A methionine with a phenylalanine beside it marks the strand at the heart of this binding site. The target is an intracellular proteinase inhibitor BsuPI domain-containing protein from Halobacteria, possibly a single domain of it, and its partner is a 92-residue minibinder.

Target sequence: MTLESDVTATPGDGNVEFELTVRNPGDDPVDVTFRSGLKADFAVLEDDREIWRASDGRMFTQALQSETFESDSERAYSGGWPDPTPGYYTVVATLDIMEADVEARTDFSV

Starting binder sequence: GPYLMFRLKLKDGTRKEIPLLETKNGDLDLDAEKKGNKYILTLTRKNSKVSDKDIKRLKQVAKQMKERFSDVKDVKVKKLADNKLQMTIEKR

All structures and outcomes here come from computed predictions, not from measurement.

That methionine and phenylalanine are the target's Met59 and Phe60. The binder's first strand lies alongside them, making backbone hydrogen bonds to target Gly57, Arg58, Phe60 and Gln62, while its second strand reaches a charged patch formed by target Glu50, Arg53 and Asp56. Each variant is made from the incumbent, the best design so far, and is judged against it.

True or false: P2V is predicted to boost the binder's affinity for the target.

Result: True, predicted affinity goes up, and P2V is carried forward. In the loop before the binder's first strand, Pro2 rests against target Ala63, and Val2 does the same. The contacts do not explain the gain, though removing proline's ring may let the backbone settle more comfortably.

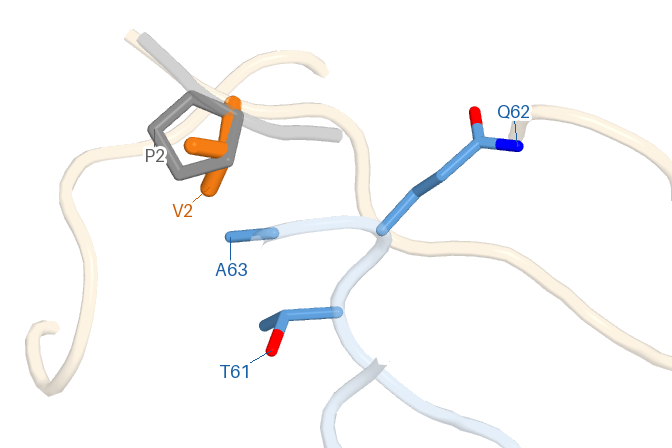
P2V beside target Thr61, Gln62 and Ala63, with the old side chain in gray, the new one in orange and target residues in blue. In every panel, a dashed line is a polar contact in that particular model; a bond that most other predictions lack is treated as absent in the text.

Is the M5T variant predicted to be an improvement on the incumbent?

Result: No, a large step backward. Met5, in the binder's first strand, lies against target Phe60 and Gln62. Threonine keeps the backbone hydrogen bond and packing with Phe60 but loses Gln62, and binder Leu43 parts from target Met59. A new salt bridge from binder Lys9 to target Asp56 does not compensate. Methionine's reach probably matters, and it stays.

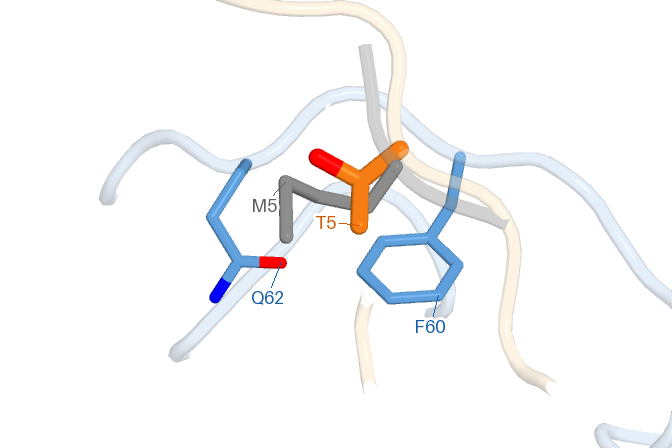
M5T with target Phe60 and Gln62.

True or false: R15M is expected to weaken binding.

Result: True, predicted binding becomes weaker, so the incumbent stands. Arg15, on the binder's second strand, forms salt bridges with target Glu50 and Asp56, despite the positive target Arg53 nearby. Methionine touches Arg53 and Asp56 but has no charge to offer. Binder Lys9 and Lys34 pair with the acids instead, apparently as imperfect substitutes.

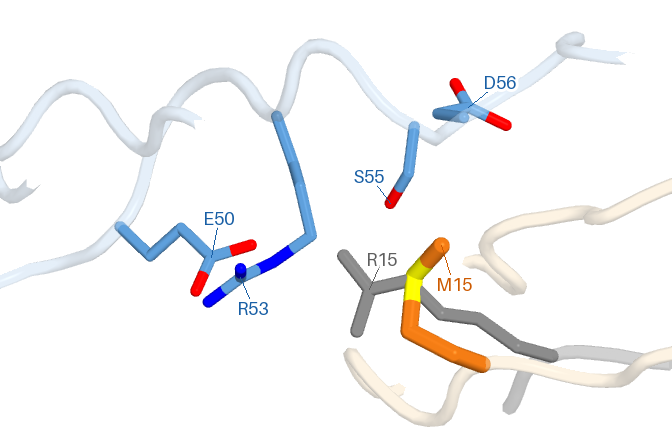
R15M among target Glu50, Arg53, Ser55 and Asp56.

After R7E/R15E, is the binder predicted to attach better than before?

Result: No, it is predicted to attach far less well, and the pair is dropped. In the incumbent, binder Arg7 hydrogen-bonds to target Ser55 and pairs its backbone with target Gly57 and Arg58, while binder Arg15 holds the acids. The variant cannot be placed reliably on the target. Repulsion between the glutamates and the acidic patch is plausible, but this variant cannot divide the blame.

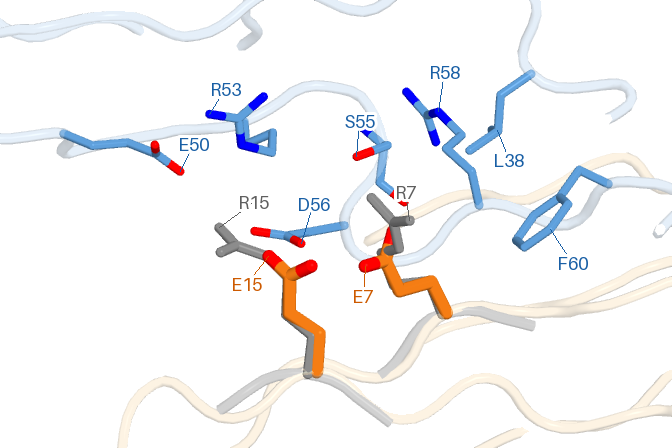
R7E/R15E laid onto the incumbent's pose, near target Glu50, Arg53, Ser55, Asp56 and Arg58.

Gain, loss or no change in predicted affinity from R7N?

Result: A large loss, so the binder keeps Arg7. Even with its Arg15 intact, no trustworthy bound arrangement emerges, leaving no new contacts to read. Asparagine can form hydrogen bonds but is short and neutral, which suggests that the site around target Ser55 needs arginine's length, its charge or both.

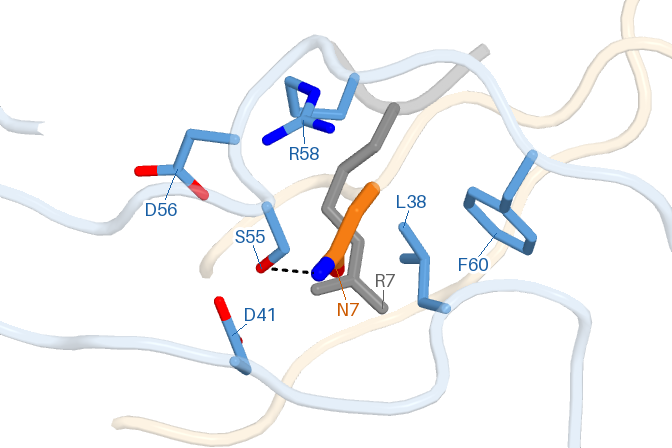
R7N with target Asp41, Ser55, Asp56 and Arg58.

Categorise L4M by its predicted effect: affinity-enhancing, affinity-reducing or affinity-neutral?

Result: Affinity-reducing in the model, and it is set aside. Leu4, in the binder's first strand, nestles against target Met59 and Phe60, whereas methionine shifts to Phe60 and Thr61. Both side chains are hydrophobic, so the likely difference is shape, with branched leucine fitting better against Met59.

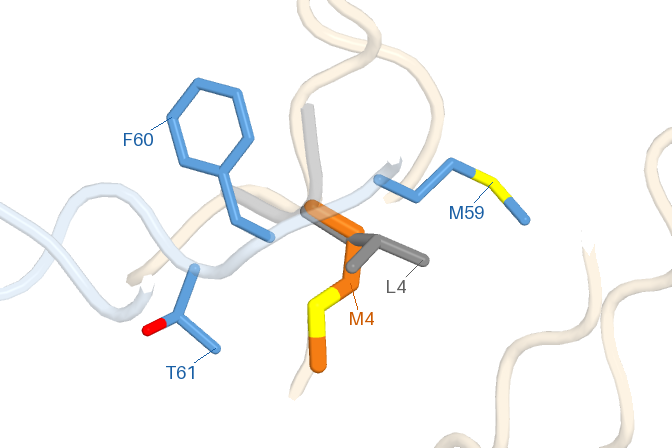
L4M against target Met59, Phe60 and Thr61.

True or false: E17D/L30G would raise the computed affinity.

Result: True, computed affinity rises, and both replacements join the incumbent. On the binder's second strand, Asp17 touches target Phe60 as Glu17 did. On its third, Gly30 gives up nearly all of leucine's contact with target Met59. Binder Leu43 also leaves Met59, while binder Lys9 gains a salt bridge to target Asp56. These contacts do not clearly explain the gain, and neither replacement can be credited alone.

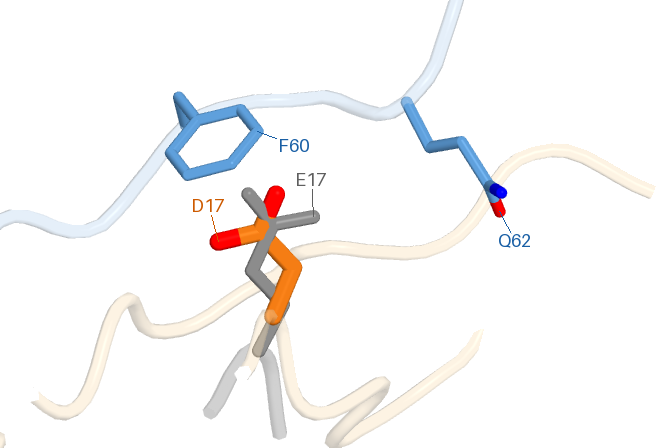
The E17D replacement near target Phe60 and Gln62.

Would you expect the R15E variant to improve on the incumbent?

Result: No, it is predicted to be a big step backward and is not kept. Binder Glu15 pairs with target Arg53 and hydrogen-bonds to Ser55, but forfeits the bridges to Glu50 and Asp56 and approaches the negative target Asp41. The binder's lysines rearrange around the acids, its Arg7 loses the hydrogen bond to Ser55, and its Leu20 leaves target Met59. Reversing this charge seems to unsettle much of the interface.

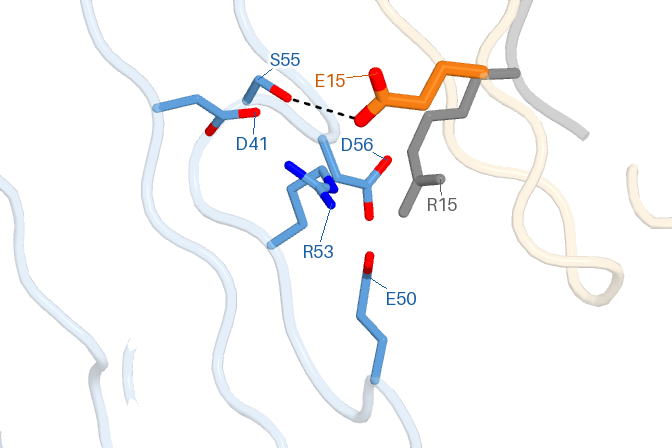
R15E among target Asp41, Glu50, Arg53, Ser55 and Asp56.

True or false: Y3L weakens the modelled binding.

Result: False; modelled binding barely shifts, and the incumbent keeps Tyr3. This position in the binder's first strand meets target Gln62 through a backbone hydrogen bond, which leucine also makes. That probably explains why the ring can be spared.

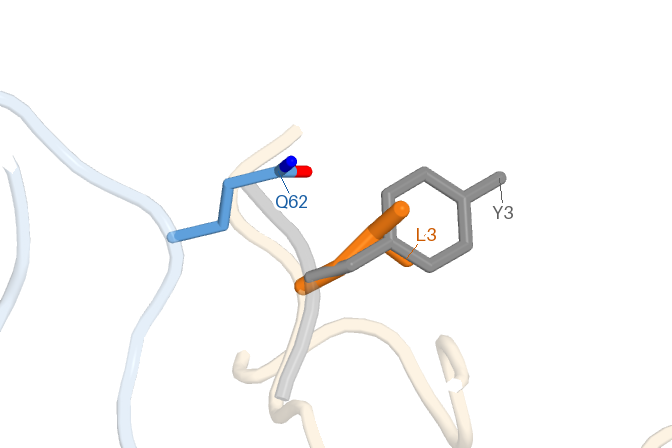
Y3L beside target Gln62.

With R15S, is the binder expected to attach more firmly?

Result: No, it is expected to attach much less firmly, so Arg15 remains. Serine only grazes target Arg53 and bridges neither Glu50 nor Asp56. Binder Lys9 also loses its bridge to Asp56, settling against Glu50 and Arg53. Although binder Arg7 gains a salt bridge to target Asp41, serine appears too short to serve the charged patch.

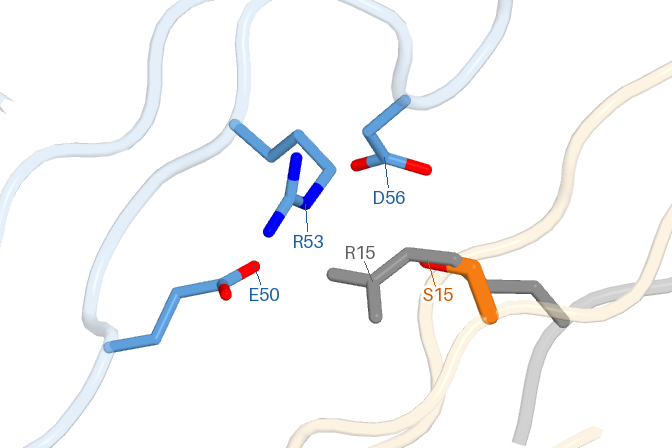
R15S with target Glu50, Arg53 and Asp56.

Is the prediction for Y3F/D17F a gain, a loss or no change?

Result: A large loss, and neither replacement is kept. Binder Phe3 retains the backbone bond to target Gln62, and binder Phe17 still touches target Phe60. Elsewhere, binder Arg7 takes over the bridge to target Asp56 from binder Lys9 and nears the like charge of target Arg53. That shift may be costly, but the contacts at the replaced positions explain little, and their effects cannot be separated.

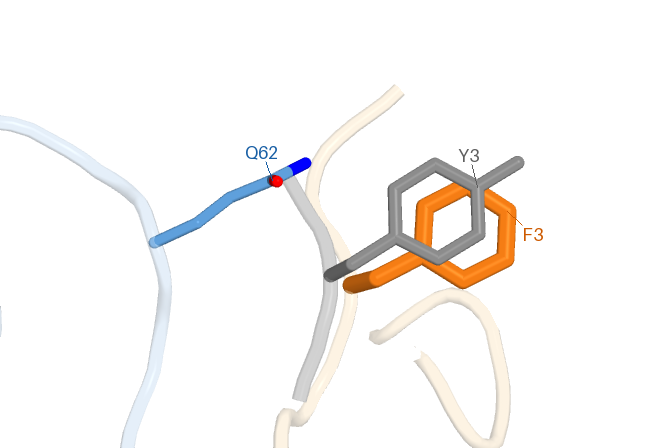
The Y3F replacement beside target Gln62.

Should Y39S be classed as enhancing, reducing or neutral for predicted affinity?

Result: Neutral, so the incumbent is unchanged. Tyr39, on the binder's fourth strand, leans on target Gly57, while serine finds no lasting contact. Binder Arg15 gains packing against target Asp56, as does binder Leu43 against target Met59. Either the tyrosine contributes little or these adjustments make up for it.

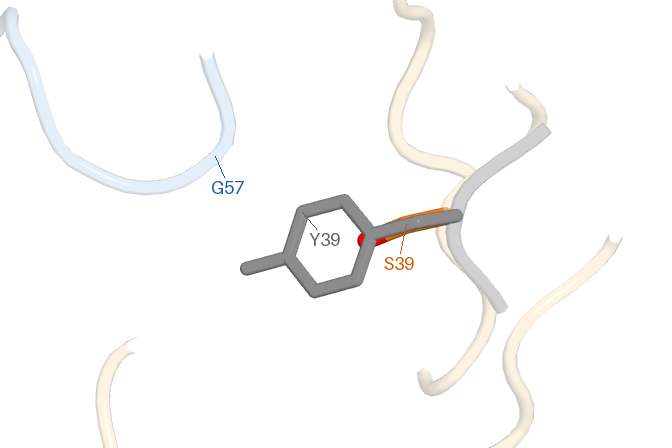
Y39S near target Gly57.

True or false: R7F/R15A would boost predicted affinity.

Result: False; predicted affinity falls steeply, and the variant is discarded. The binder's arginines had engaged target Ser55, Glu50 and Asp56, and without them the model finds no convincing way to seat it. Phenylalanine and alanine side chains presumably cannot supply the polar interactions needed here, though their separate costs are unknown.

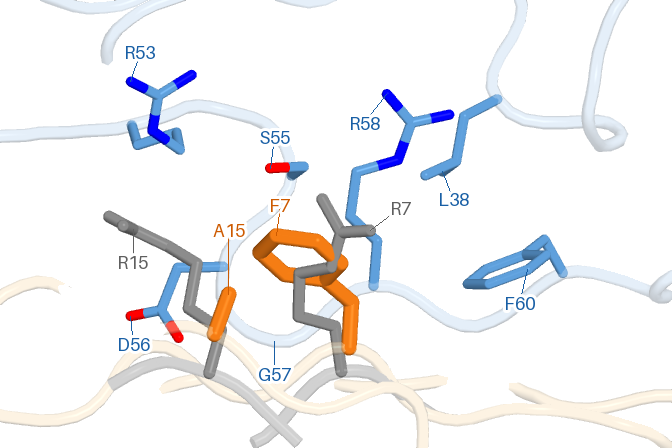
R7F/R15A with target Arg53, Ser55, Asp56, Gly57 and Arg58.

Does the K9P variant improve on the incumbent in the prediction?

Result: Yes, an improvement, and K9P is carried forward. Proline, in the binder's first strand, stays against target Asp56 but surrenders lysine's salt bridge to it. Meanwhile, binder Arg7 gains a bridge to target Asp41, and binder Ala32 meets target Met59. Proline often disrupts strands, but here its rigidity may hold the chain in a shape that favors these contacts.

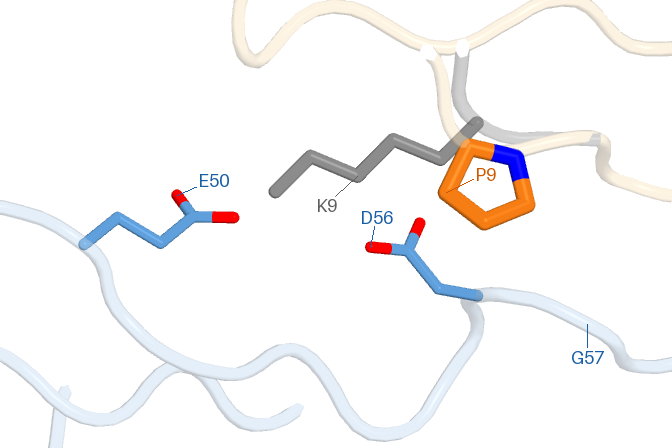
K9P beside target Glu50, Asp56 and Gly57.

True or false: R15Q makes for a weaker binder in the model.

Result: True, modelled binding weakens, and Arg15 is retained. Glutamine offers a hydrogen bond to target Asp56 in place of salt bridges to Glu50 and Asp56, and binder Arg7 slips off Asp56. Like methionine, it suffers a milder setback than serine or glutamate, albeit against a different incumbent. A long neutral side chain may fill part of arginine's role.

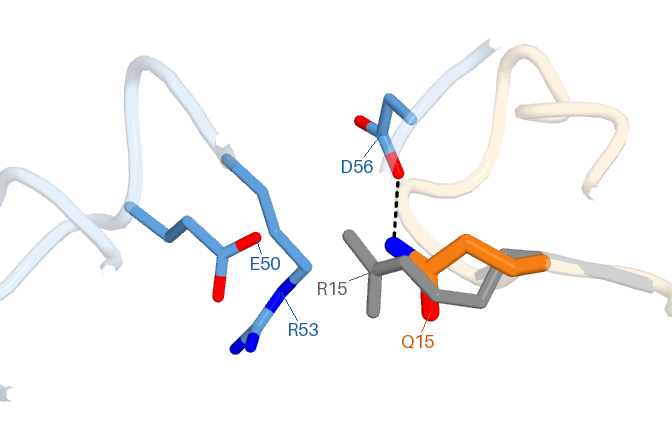
R15Q among target Glu50, Arg53 and Asp56.

After D31H, does the modelled binder hold the target better?

Result: No, it is predicted to hold about as before, and Asp31 stays. Both aspartate and histidine at this position on the binder's third strand merely brush target Met59, so the change probably has little to act on.

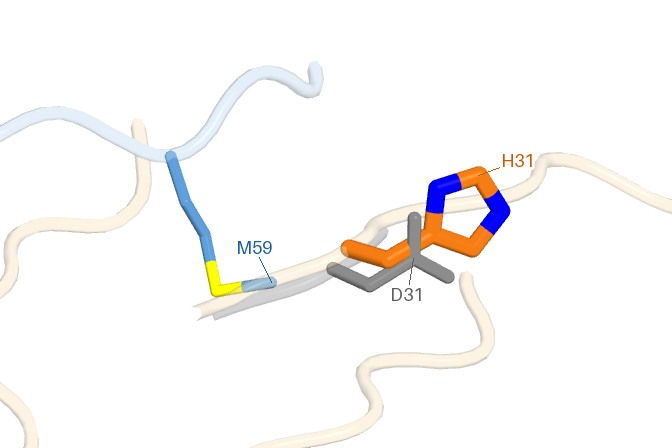
D31H near target Met59.

Gain, loss or no change in computed binding from F6I?

Result: Loss, so Phe6 stays in the binder's first strand. Its ring covers target Gly57 and Met59. Isoleucine touches both and adds target Arg58, yet neighbouring binder Arg7 loses its bridge to target Asp41 and its packing against Asp56. A flat ring may suit the surface over glycine better and help to position that arginine.

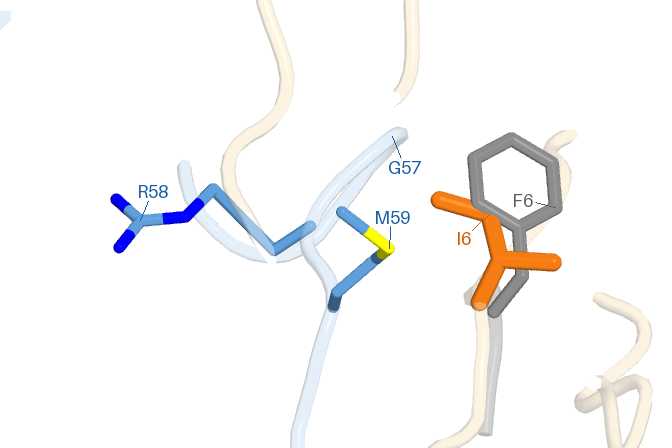
F6I against target Gly57, Arg58 and Met59.

The best design overall carries P2V/K9P/E17D/L30G. It is predicted to bind far better than the starting design, and its interface is modelled with confidence.

Final binder sequence: GVYLMFRLPLKDGTRKDIPLLETKNGDLDGDAEKKGNKYILTLTRKNSKVSDKDIKRLKQVAKQMKERFSDVKDVKVKKLADNKLQMTIEKR

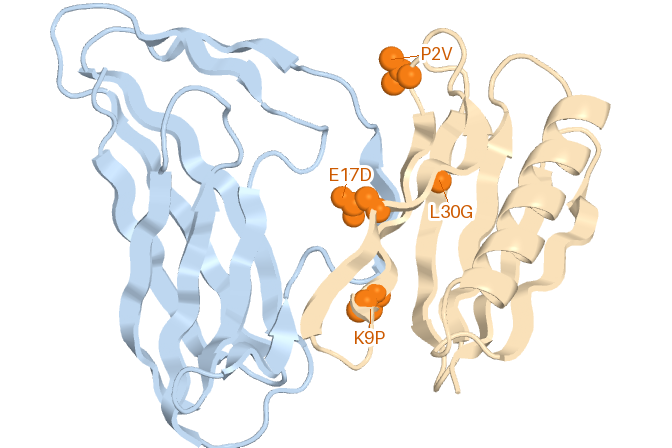
The whole final complex, with the target in pale blue, the binder in pale orange and side chains that differ from the start as orange spheres.

For this target, the predictions favor a binder strand that pairs its backbone along the stretch from target Gly57 to Gln62 and presents well-fitted hydrophobic side chains to Met59 and Phe60. On the binder, that means branched Leu4, long Met5 and aromatic Phe6, with Leu20, Ala32 and Leu41 also gathered around target Met59. They also favor long, positive side chains at binder positions 7 and 15: Arg7 for target Asp41 and Ser55, and Arg15 for target Glu50 and Asp56.

Around this core, the predictions favor binder Val2, Pro9 and the combination of Asp17 with Gly30, while binder positions 3, 31 and 39 each tolerate the single replacement tried. They weigh against shortening, neutralising or reversing the charge of either arginine, against introducing phenylalanines at binder positions 3 and 17 together, and against assuming that one hydrophobic side chain can stand in for another along the central strand.